# Interface mutations in a nanobody designed against TusB

The target is the sulfurtransferase complex subunit TusB: MLHTISTANQSIVDTQLISQQDAVLFWQNGVIIALQDNPLLNEIIKKTAHCYIIDNDIQARGLQPFIDPRVKIINMQQAVELTAINYPQMNWQ

The starting nanobody, numbered sequentially rather than by an antibody scheme, is: QVQLQESGGGLVQAGGSLRLSCAASGIISSYYFMAWYRQTPGKQRERIAIITPYGKTDYVDSVKGRFTISRDDAKNTMYLQMNSLIPEDTAVYYCNLLEYLDTGIEDFWGRGTQVTVSS

Predicted complex (target, then binder):
């Protein structure tokens, strides 16, 4: 399953719905969750190692130094590839 | 609306120190970055220091080791401690706040404060 997280509202994300084989993609306002020391990110990483963030959303504001190194930075082409192999999608927005 | 007010700028001798403050009002999210930018005439505004909601910091090389950014979230105030000042540090210094909301991401800017370092 692919979980997309595009909200800054961390309270809506239920990590019990995330399985080890799932992928998690942070984008748009969800960038705030992929920062180092974010407690929700630590819970997500315990569920799955397959965590990704869209490069455009961190480059636009110069935030790359603050992204947790356990989150892999990807481009839009790679994000499309995630949707092809990780289905169905669950959108946290 | 978020409003930012800088203070603490002025004239200082080379080798001296200044502490800039930026007081923020109107913040509605606990998830915001704060940064200091500076601009000299004829150049683009440069981000020189930034601090995350979790206290992580980053600096441009030209100020690293001399400047320290910090924040007091109880007062919604950011500081820039500027030590070992050199004439090349002369600029207008701007406070910036980047607020992450459920509905979008907003940038806010202060009016700027002049720092002048005399040789």
């Amino acid at each position: 399953m692919l979980h997309t997280i595009s909200t800054a509202n961390q309270s809506i994300v239920d990590t019990q719905l995330i399985s080890q084989q799932d992928a998690v993609l942070f984008w748009q306002n969800g960038v705030i969750i992929a920062l180092q020391d974010n407690p929700l990110l630590n819970e997500i990483i315990k569920k799955t190692a397959h965590c990704y963030i869209i490069d455009n959303d961190i480059q636009a504001r110069g935030l790359q130094p603050f992204i947790d190194p356990r989150v892999k930075i990807i481009n839009m082409q790679q994000a499309v590839e995630l949707t092809a192999i990780n289905y169905p999608q669950m959108n946290w927005q | 609306q978020v409003q930012l007010q800088e203070s603490g700028g002025g004239l200082v001798q080379a080798g001296g120190s200044l502490r800039l403050s930026c007081a923020a009002s109107g913040i509605i999210s606990s998830y915001y970055f704060m940064a200091w930018y500076r601009q000299t005439p004829g150049k683009q505004r440069e981000r020189i220091a930034i601090i995350t909601p979790y206290g992580k910091t980053d600096y441009v090389d030209s100020v690293k080791g001399r400047f320290t950014i910090s924040r007091d979230d109880a007062k919604n105030t950011m500081y820039l401690q500027m030590n070992s000042l050199i004439p090349e540090d002369t600029a207008v210094y701007y406070c910036n706040l980047l607020e992450y909301l459920d509905t979008g991401i907003e940038d806010f800017w202060g009016r700027g404060t002049q720092v002048t370092v005399s040789s």

All structures and binding outcomes described here are computed predictions, and none has been measured.

## p.Pro53Asp, p.Gly104Arg and p.Asp107Glu

Binder Pro53 in CDR2 grazes target Ile32 and Leu35. In CDR3, Gly104 grazes target Asn29, and Asp107 has no lasting partner. The three mutations are predicted to leave the binder's hold on the target far looser than that of the starting design, which is kept. The variant cannot be placed reliably on TusB. A charge beside hydrophobic residues or a bulky replacement for glycine could each be responsible.

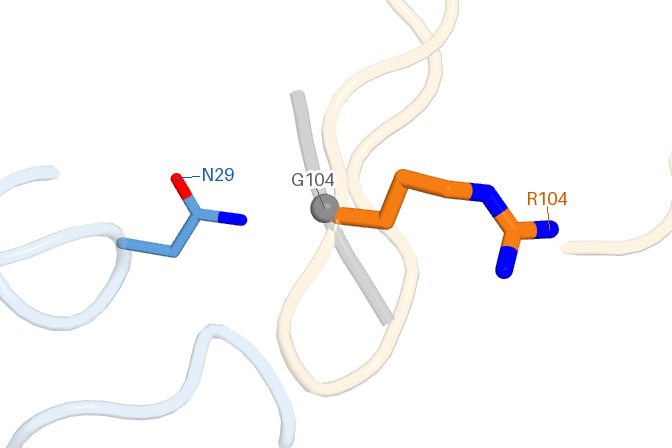
Close-up of p.Gly104Arg near target Asn29, with the old side chain gray, the new one orange and target residues blue. The close-ups each come from a single predicted structure, whose polar contacts are dashed; the text counts only contacts that most of the models share.

## p.Tyr31Phe and p.Leu101Tyr

Binder Tyr31 in CDR1 rests against target Gln10 and Ile32, while the backbone of Leu101 in CDR3 hydrogen-bonds to target Asn29. In predicted binding, this pair makes the binder far inferior to the best design so far. No dependable complex emerges, so the lost hydroxyl and the added ring cannot be judged separately.

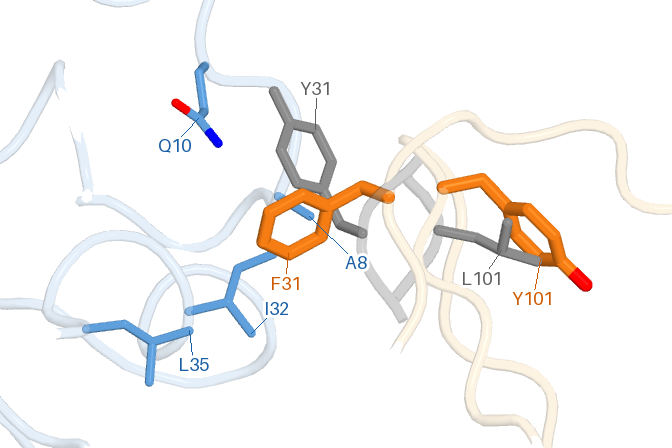
Close-up of p.Tyr31Phe and p.Leu101Tyr with target Ala8, Gln10, Ile32 and Leu35.

## p.Lys56Arg

Binder Lys56 in CDR2 forms a salt bridge with target Asp37 and lies against Phe66. If the binder takes on arginine here, its engagement is expected to be enhanced, and the mutation is carried forward. Arg56 keeps both interactions and also reaches target Gln36. Its broad, flat guanidinium group probably covers more surface than the lysine amine while supplying the same charge.

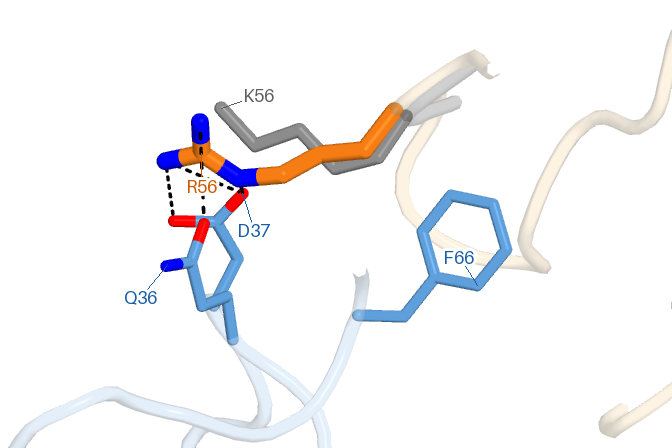
Close-up of p.Lys56Arg with target Gln36, Asp37 and Phe66.

## p.Tyr31Asn, p.Thr52Ser and p.Tyr54Phe

Binder Tyr31 meets target Gln10 and Ile32. In CDR2, Thr52 contacts target Phe66, and Tyr54 covers Leu35, Asp37, Asn38 and Pro39, hydrogen-bonding to Asn38. This variant has higher predicted affinity than the best design so far and replaces it.

Asn31 stays against Ile32 and forms a hydrogen bond to the backbone of target Ala8. Ser52 retains Phe66, and Phe54 covers the same patch without the hydrogen bond, which thus appears dispensable. Nearby, binder Phe33 trades Ile32 for Phe66, and Pro53 settles against Leu35. The gain cannot be assigned to any one mutation.

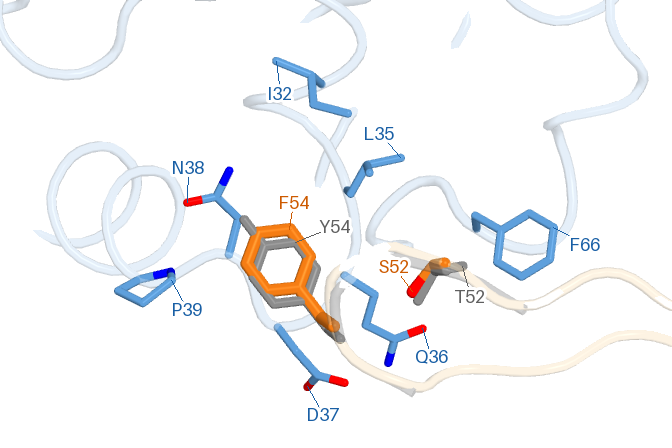
Close-up of p.Tyr54Phe and p.Thr52Ser with target Leu35, Asp37, Asn38, Pro39 and Phe66.

## p.Tyr100Leu, p.Leu101Met and p.Asp102Asn

In CDR3, binder Tyr100 lies against target Asn29, Ile32 and Leu63, the Leu101 backbone bonds to Asn29, and Asp102 hydrogen-bonds to the backbone of target Asn9. These mutations leave the modelled hold much looser than in the best design so far. Leu100 reaches only Val31 and Ile32. Met101 keeps the backbone bond, while Asn102 abandons Asn9 and bonds to Asn29 through its own backbone. Losing the aromatic ring is a plausible cause, though it is not isolated here.

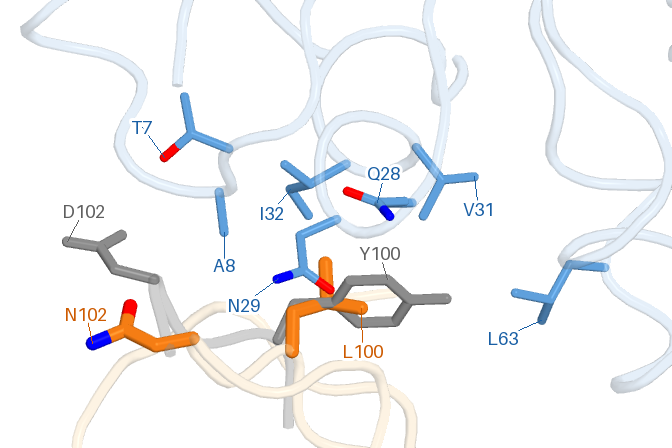
Close-up of p.Tyr100Leu and p.Asp102Asn with target Ala8, Asn29, Val31, Ile32 and Leu63.

## p.Leu101Ser

Binder Leu101 engages target Asn29 through its main chain. Serine is predicted to put binding on a par with the best design so far, and leucine is retained. The backbone bond survives, although binder Asp102 loses its hydrogen bond to target Asn9. The leucine side chain seems to contribute little directly.

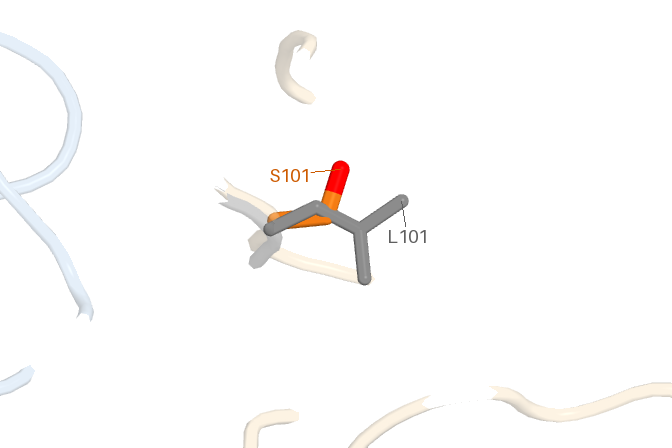
Close-up of p.Leu101Ser, with no target residue near enough to be drawn.

## p.Pro53Ile and p.Leu98Asp

Binder Pro53 sits against target Leu35, and Leu98 in CDR3 against target Arg61. With both mutations, engagement is expected to be severely impaired, and neither is kept. Ile53 finds no stable contact. Asp98 and binder Asp107 form salt bridges with Arg61, but binder Tyr100 loses Asn29. The new charge pairs may fail to repay the cost of stripping water from them, or CDR2 may need the rigidity of proline.

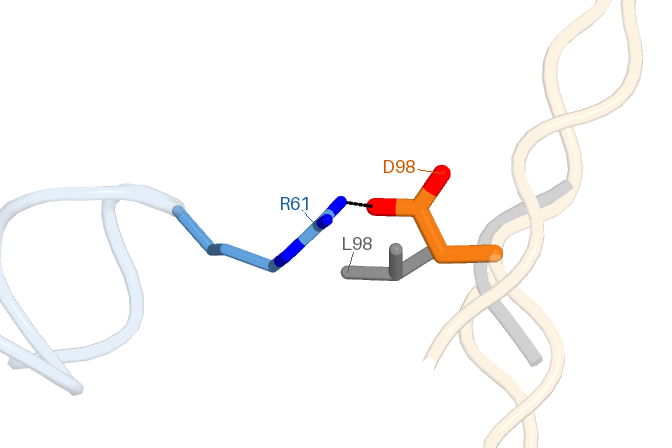
Close-up of p.Leu98Asp with target Arg61.

## p.Phe54His and p.Asp102Phe

Binder Phe54 covers target Leu35 and Asp37 to Pro39, while Asp102 lies against target Asn9 and bonds to its backbone. The computed affinity of this variant is far lower than that of the best design so far. His54 no longer reaches Pro39, and Phe102 only skims Ala8, Asn9 and Asn29. A more polar ring on the first patch and a nonpolar one at the second may both be poor matches.

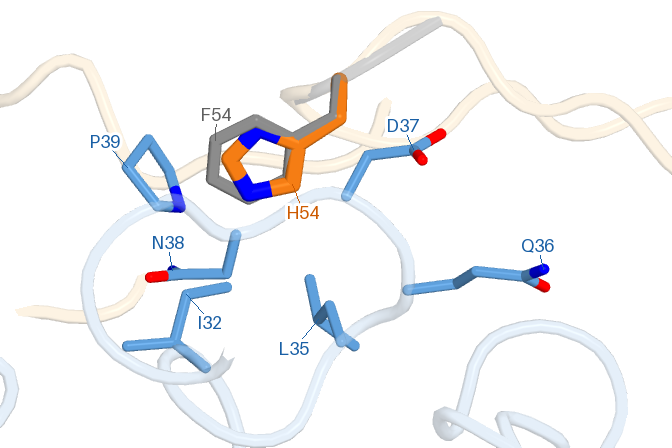
Close-up of p.Phe54His with target Leu35, Asp37, Asn38 and Pro39.

## p.Phe33Val, p.Arg56Ile and p.Asp58Glu

Binder Phe33 in CDR1 contacts the hydrophobic target residues Leu35, Leu63 and Phe66. Arg56 engages target Gln36, Asp37 and Phe66, and Asp58 in CDR2 lies against Pro65 and Phe66. These mutations are predicted to loosen the hold greatly and are discarded. Val33 hardly reaches Leu63 and Phe66, Ile56 forfeits the salt bridge, and Glu58 keeps only Pro65. Binder Arg47 and Leu98 also lose interactions with target Arg61. The damage is probably spread across several sites.

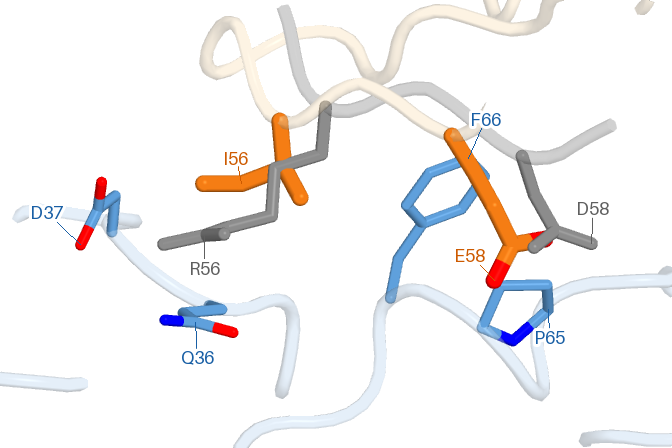
Close-up of p.Arg56Ile and p.Asp58Glu with target Gln36, Asp37, Pro65 and Phe66.

## p.Phe54Ser

The ring of binder Phe54 spans target Leu35, Asp37, Asn38 and Pro39. Serine alone makes the binder inferior in predicted binding to the best design so far. Ser54 hydrogen-bonds to Asp37 but leaves the rest of the patch. A small polar contact apparently cannot replace the surface that the ring buries.

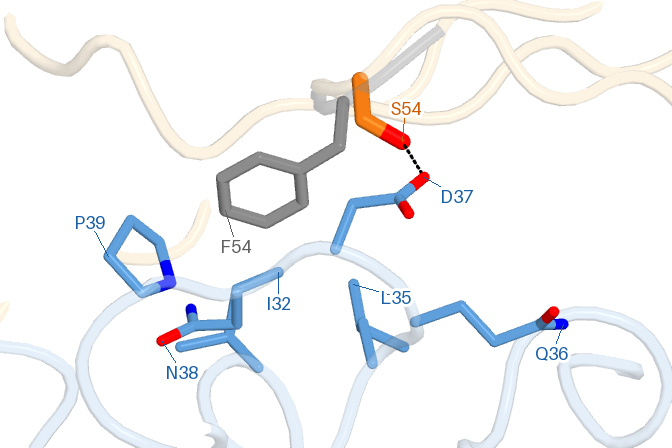
Close-up of p.Phe54Ser with target Leu35, Asp37, Asn38 and Pro39.

## p.Thr103Asn and p.Ile105Thr

In CDR3, binder Thr103 brushes target Asn29, and Ile105 rests against Asn29 and Arg61. If the binder takes on both mutations, its modelled engagement is enhanced, and this variant becomes the best design so far.

Thr105 stays against Arg61 and adds a hydrogen bond to it, while Asn103 only brushes target Ser6, Thr7 and Asn29. Binder Asp102 exchanges its bond to Asn9 for main-chain bonds with target Thr7 and Ala8, and the Gly104 backbone now bonds to Asn29. The loop seems to sit better against this polar surface, though either mutation could be responsible.

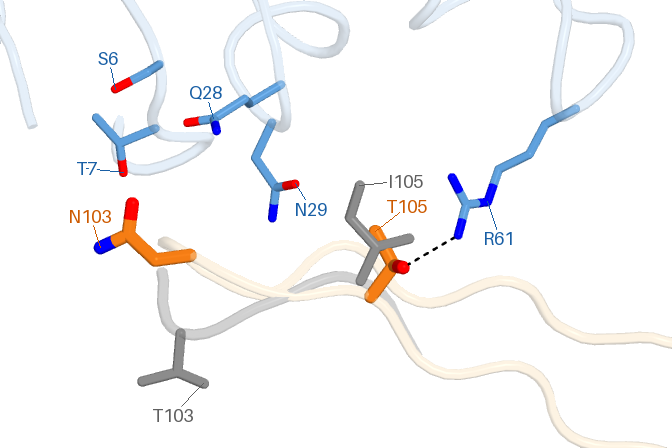
Close-up of p.Ile105Thr and p.Thr103Asn with target Ser6, Thr7, Asn29 and Arg61.

## p.Ser52Arg and p.Leu101Ile

Binder Ser52 sits against target Phe66, and the Leu101 backbone bonds to target Asn29. Predicted affinity for this variant is far below that of the best design so far, and no trustworthy bound arrangement is found. Arginine may be too large for the space beside Phe66, although the branched isoleucine could also disturb CDR3.

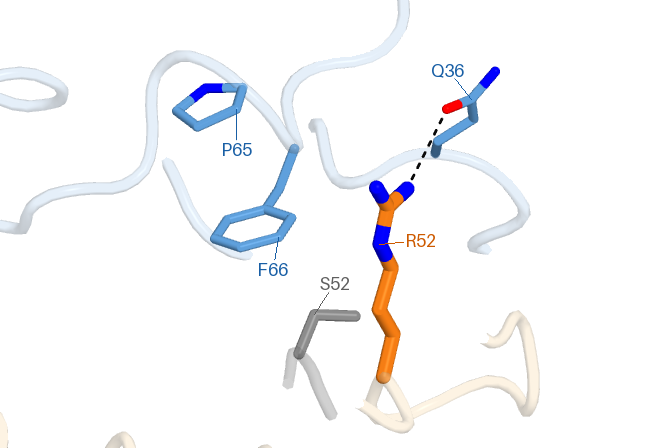
Close-up of p.Ser52Arg with target Gln36, Pro65 and Phe66.

## p.Tyr100Ile

Binder Tyr100 now contacts target Asn29, Val31, Ile32 and Leu63. This single mutation leaves the computed hold far looser than in the best design so far. Ile100 keeps only Asn29 and Ile32, and the main-chain bonds from binder Asp102 to target Thr7 and Ala8 give way to side-chain bonds. As with leucine earlier, a shorter aliphatic residue fails to reach Leu63, suggesting that the large ring both fills this site and steadies the loop.

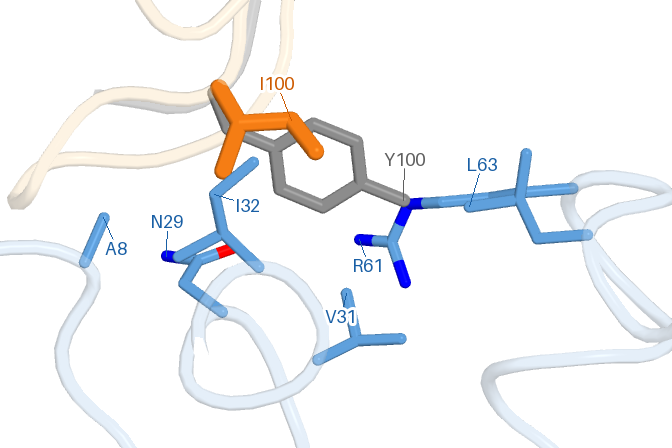
Close-up of p.Tyr100Ile with target Asn29, Val31, Ile32 and Leu63.

## p.Gly104Ser

Binder Gly104 hydrogen-bonds through its backbone to target Asn29. With serine, predicted binding is about equal to that of the best design so far, and glycine stays. The same bond forms, so there appears to be room for a small side chain but no benefit from it.

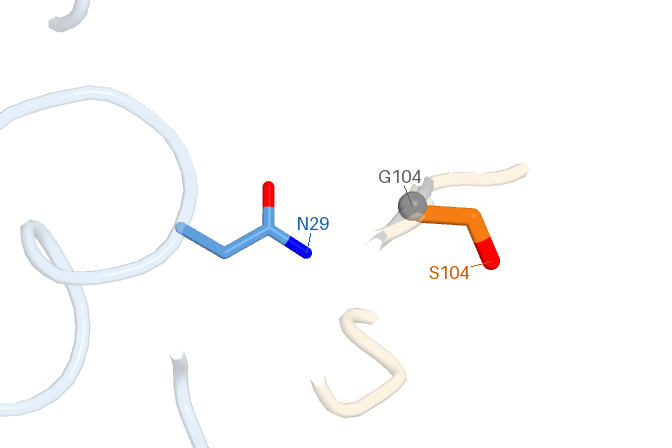
Close-up of p.Gly104Ser with target Asn29.

## p.Phe54Gly

Binder Phe54 still lies over target Leu35, Asp37, Asn38 and Pro39. If its side chain is removed, engagement is expected to be impaired, and phenylalanine is kept. Gly54 makes only glancing contact with Asp37. A new hydrogen bond from binder Tyr100 to target Asp57 does not compensate. This agrees with the serine variant in pointing to the value of the ring's coverage.

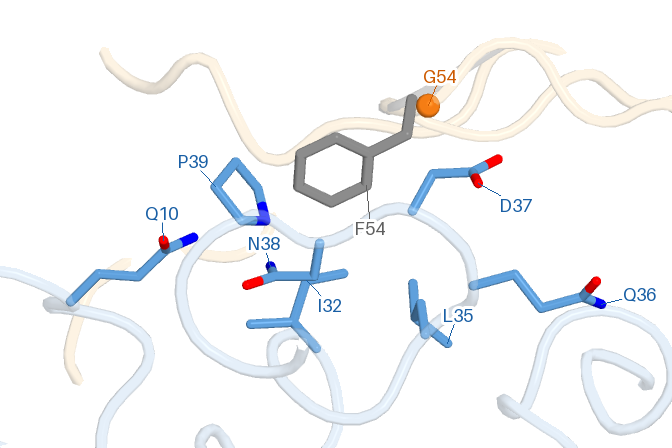
Close-up of p.Phe54Gly with target Leu35, Asp37, Asn38 and Pro39.

## p.Asn31Met and p.Phe33Ile

Binder Asn31 bonds to the backbone of target Ala8 and touches Ile32, while Phe33 meets target Leu35, Leu63 and Phe66. This variant has much lower modelled affinity than the best design so far. Met31 contacts Gln10 and Ile32 without the hydrogen bond. Ile33 touches Ile32 and Leu63 but misses Leu35 and Phe66, and binder Asp102 loses its main-chain pairing with Ala8. Both the polar anchor and the aromatic reach may matter.

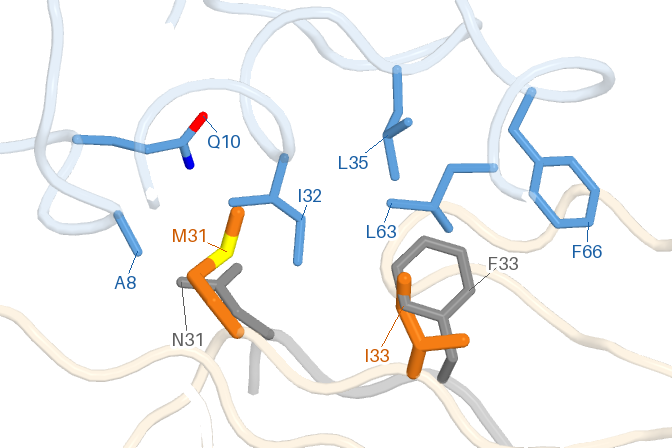
Close-up of p.Phe33Ile and p.Asn31Met with target Ala8, Gln10, Ile32, Leu35, Leu63 and Phe66.

## p.Ser52Gln, p.Asn103Ser and p.Thr105Tyr

Binder Ser52 contacts target Phe66, Asn103 lightly touches Ser6, Thr7 and Asn29, and Thr105 hydrogen-bonds to target Arg61. These mutations leave the predicted hold looser and are not adopted. Gln52 keeps Phe66 and gains a bond to the backbone of target Gln36, while Ser103 brushes only Asn29. Tyr105 lies against Arg61 without bonding to it. That lost bond may contribute, but the contacts do not settle the cause.

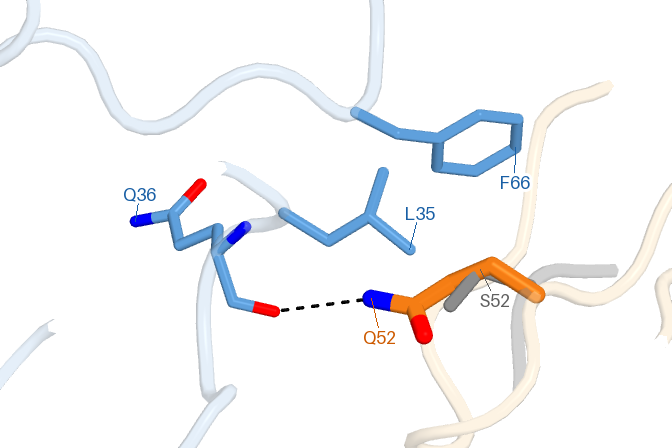
Close-up of p.Ser52Gln with target Leu35, Gln36 and Phe66.

## p.Phe33Tyr, p.Ser52Lys and p.Arg56Thr

Binder Phe33, Ser52 and Arg56 all touch target Phe66. Phe33 also meets Leu35 and Leu63, and Arg56 meets Gln36 and pairs with Asp37. In predicted binding, this variant is far inferior to the best design so far, and its position on TusB remains uncertain. A hydroxyl in a hydrophobic site, a long charged residue at position 52 and the removal of the salt-bridging arginine are all possible causes.

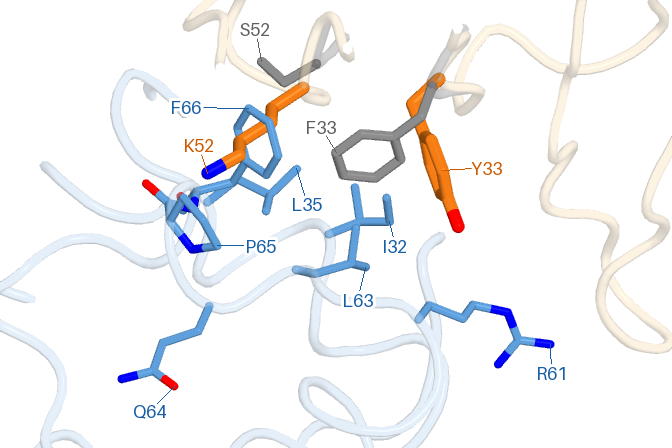
Close-up of p.Phe33Tyr and p.Ser52Lys, with the variant laid onto the earlier design's pose, beside target Leu35, Leu63, Pro65 and Phe66.

## The resulting design and the preferences of TusB

The best design overall carries p.Tyr31Asn, p.Thr52Ser, p.Tyr54Phe, p.Lys56Arg, p.Thr103Asn and p.Ile105Thr. Its interface is modelled with confidence, and it is predicted to bind far better than the starting nanobody.

Its sequence is: QVQLQESGGGLVQAGGSLRLSCAASGIISSNYFMAWYRQTPGKQRERIAIISPFGRTDYVDSVKGRFTISRDDAKNTMYLQMNSLIPEDTAVYYCNLLEYLDNGTEDFWGRGTQVTVSS

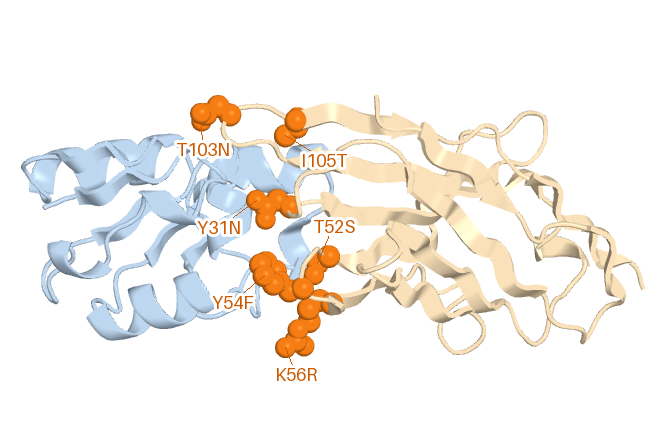
The final complex, with the target pale blue, the binder pale orange and side chains that differ from the start shown as orange spheres.

The predictions favor aromatic residues at three binder positions: Tyr100 against target Asn29, Val31, Ile32 and Leu63, Phe54 over Leu35 and Asp37 to Pro39, and Phe33 among Leu35, Leu63 and Phe66. Single mutations support the first two, whereas position 33 changes only in combination. Arginine is preferred to lysine at binder position 56, opposite target Asp37. Binder Ile50, Ser52 and Asp58 complete the surface around target Phe66, and Pro53 meets Leu35.

At the polar edges, the favored design uses small hydrogen-bonding side chains, with binder Asn31 facing target Ala8 and Thr105 facing Arg61, although neither is tested alone. Binder Leu98 also rests on Arg61, and framework Arg47 bonds to the backbone of target Arg61 and Gly62. The CDR3 main chain bonds to target Thr7, Ala8 and Asn29, and serine is tolerated at binder position 101 or 104.

The predictions argue against shrinking the aromatic residues and, less firmly, against long charged side chains at binder positions 52 and 104 or replacing Pro53 or Asp102. They also give no support to trading close nonpolar contact for an isolated hydrogen bond or salt bridge.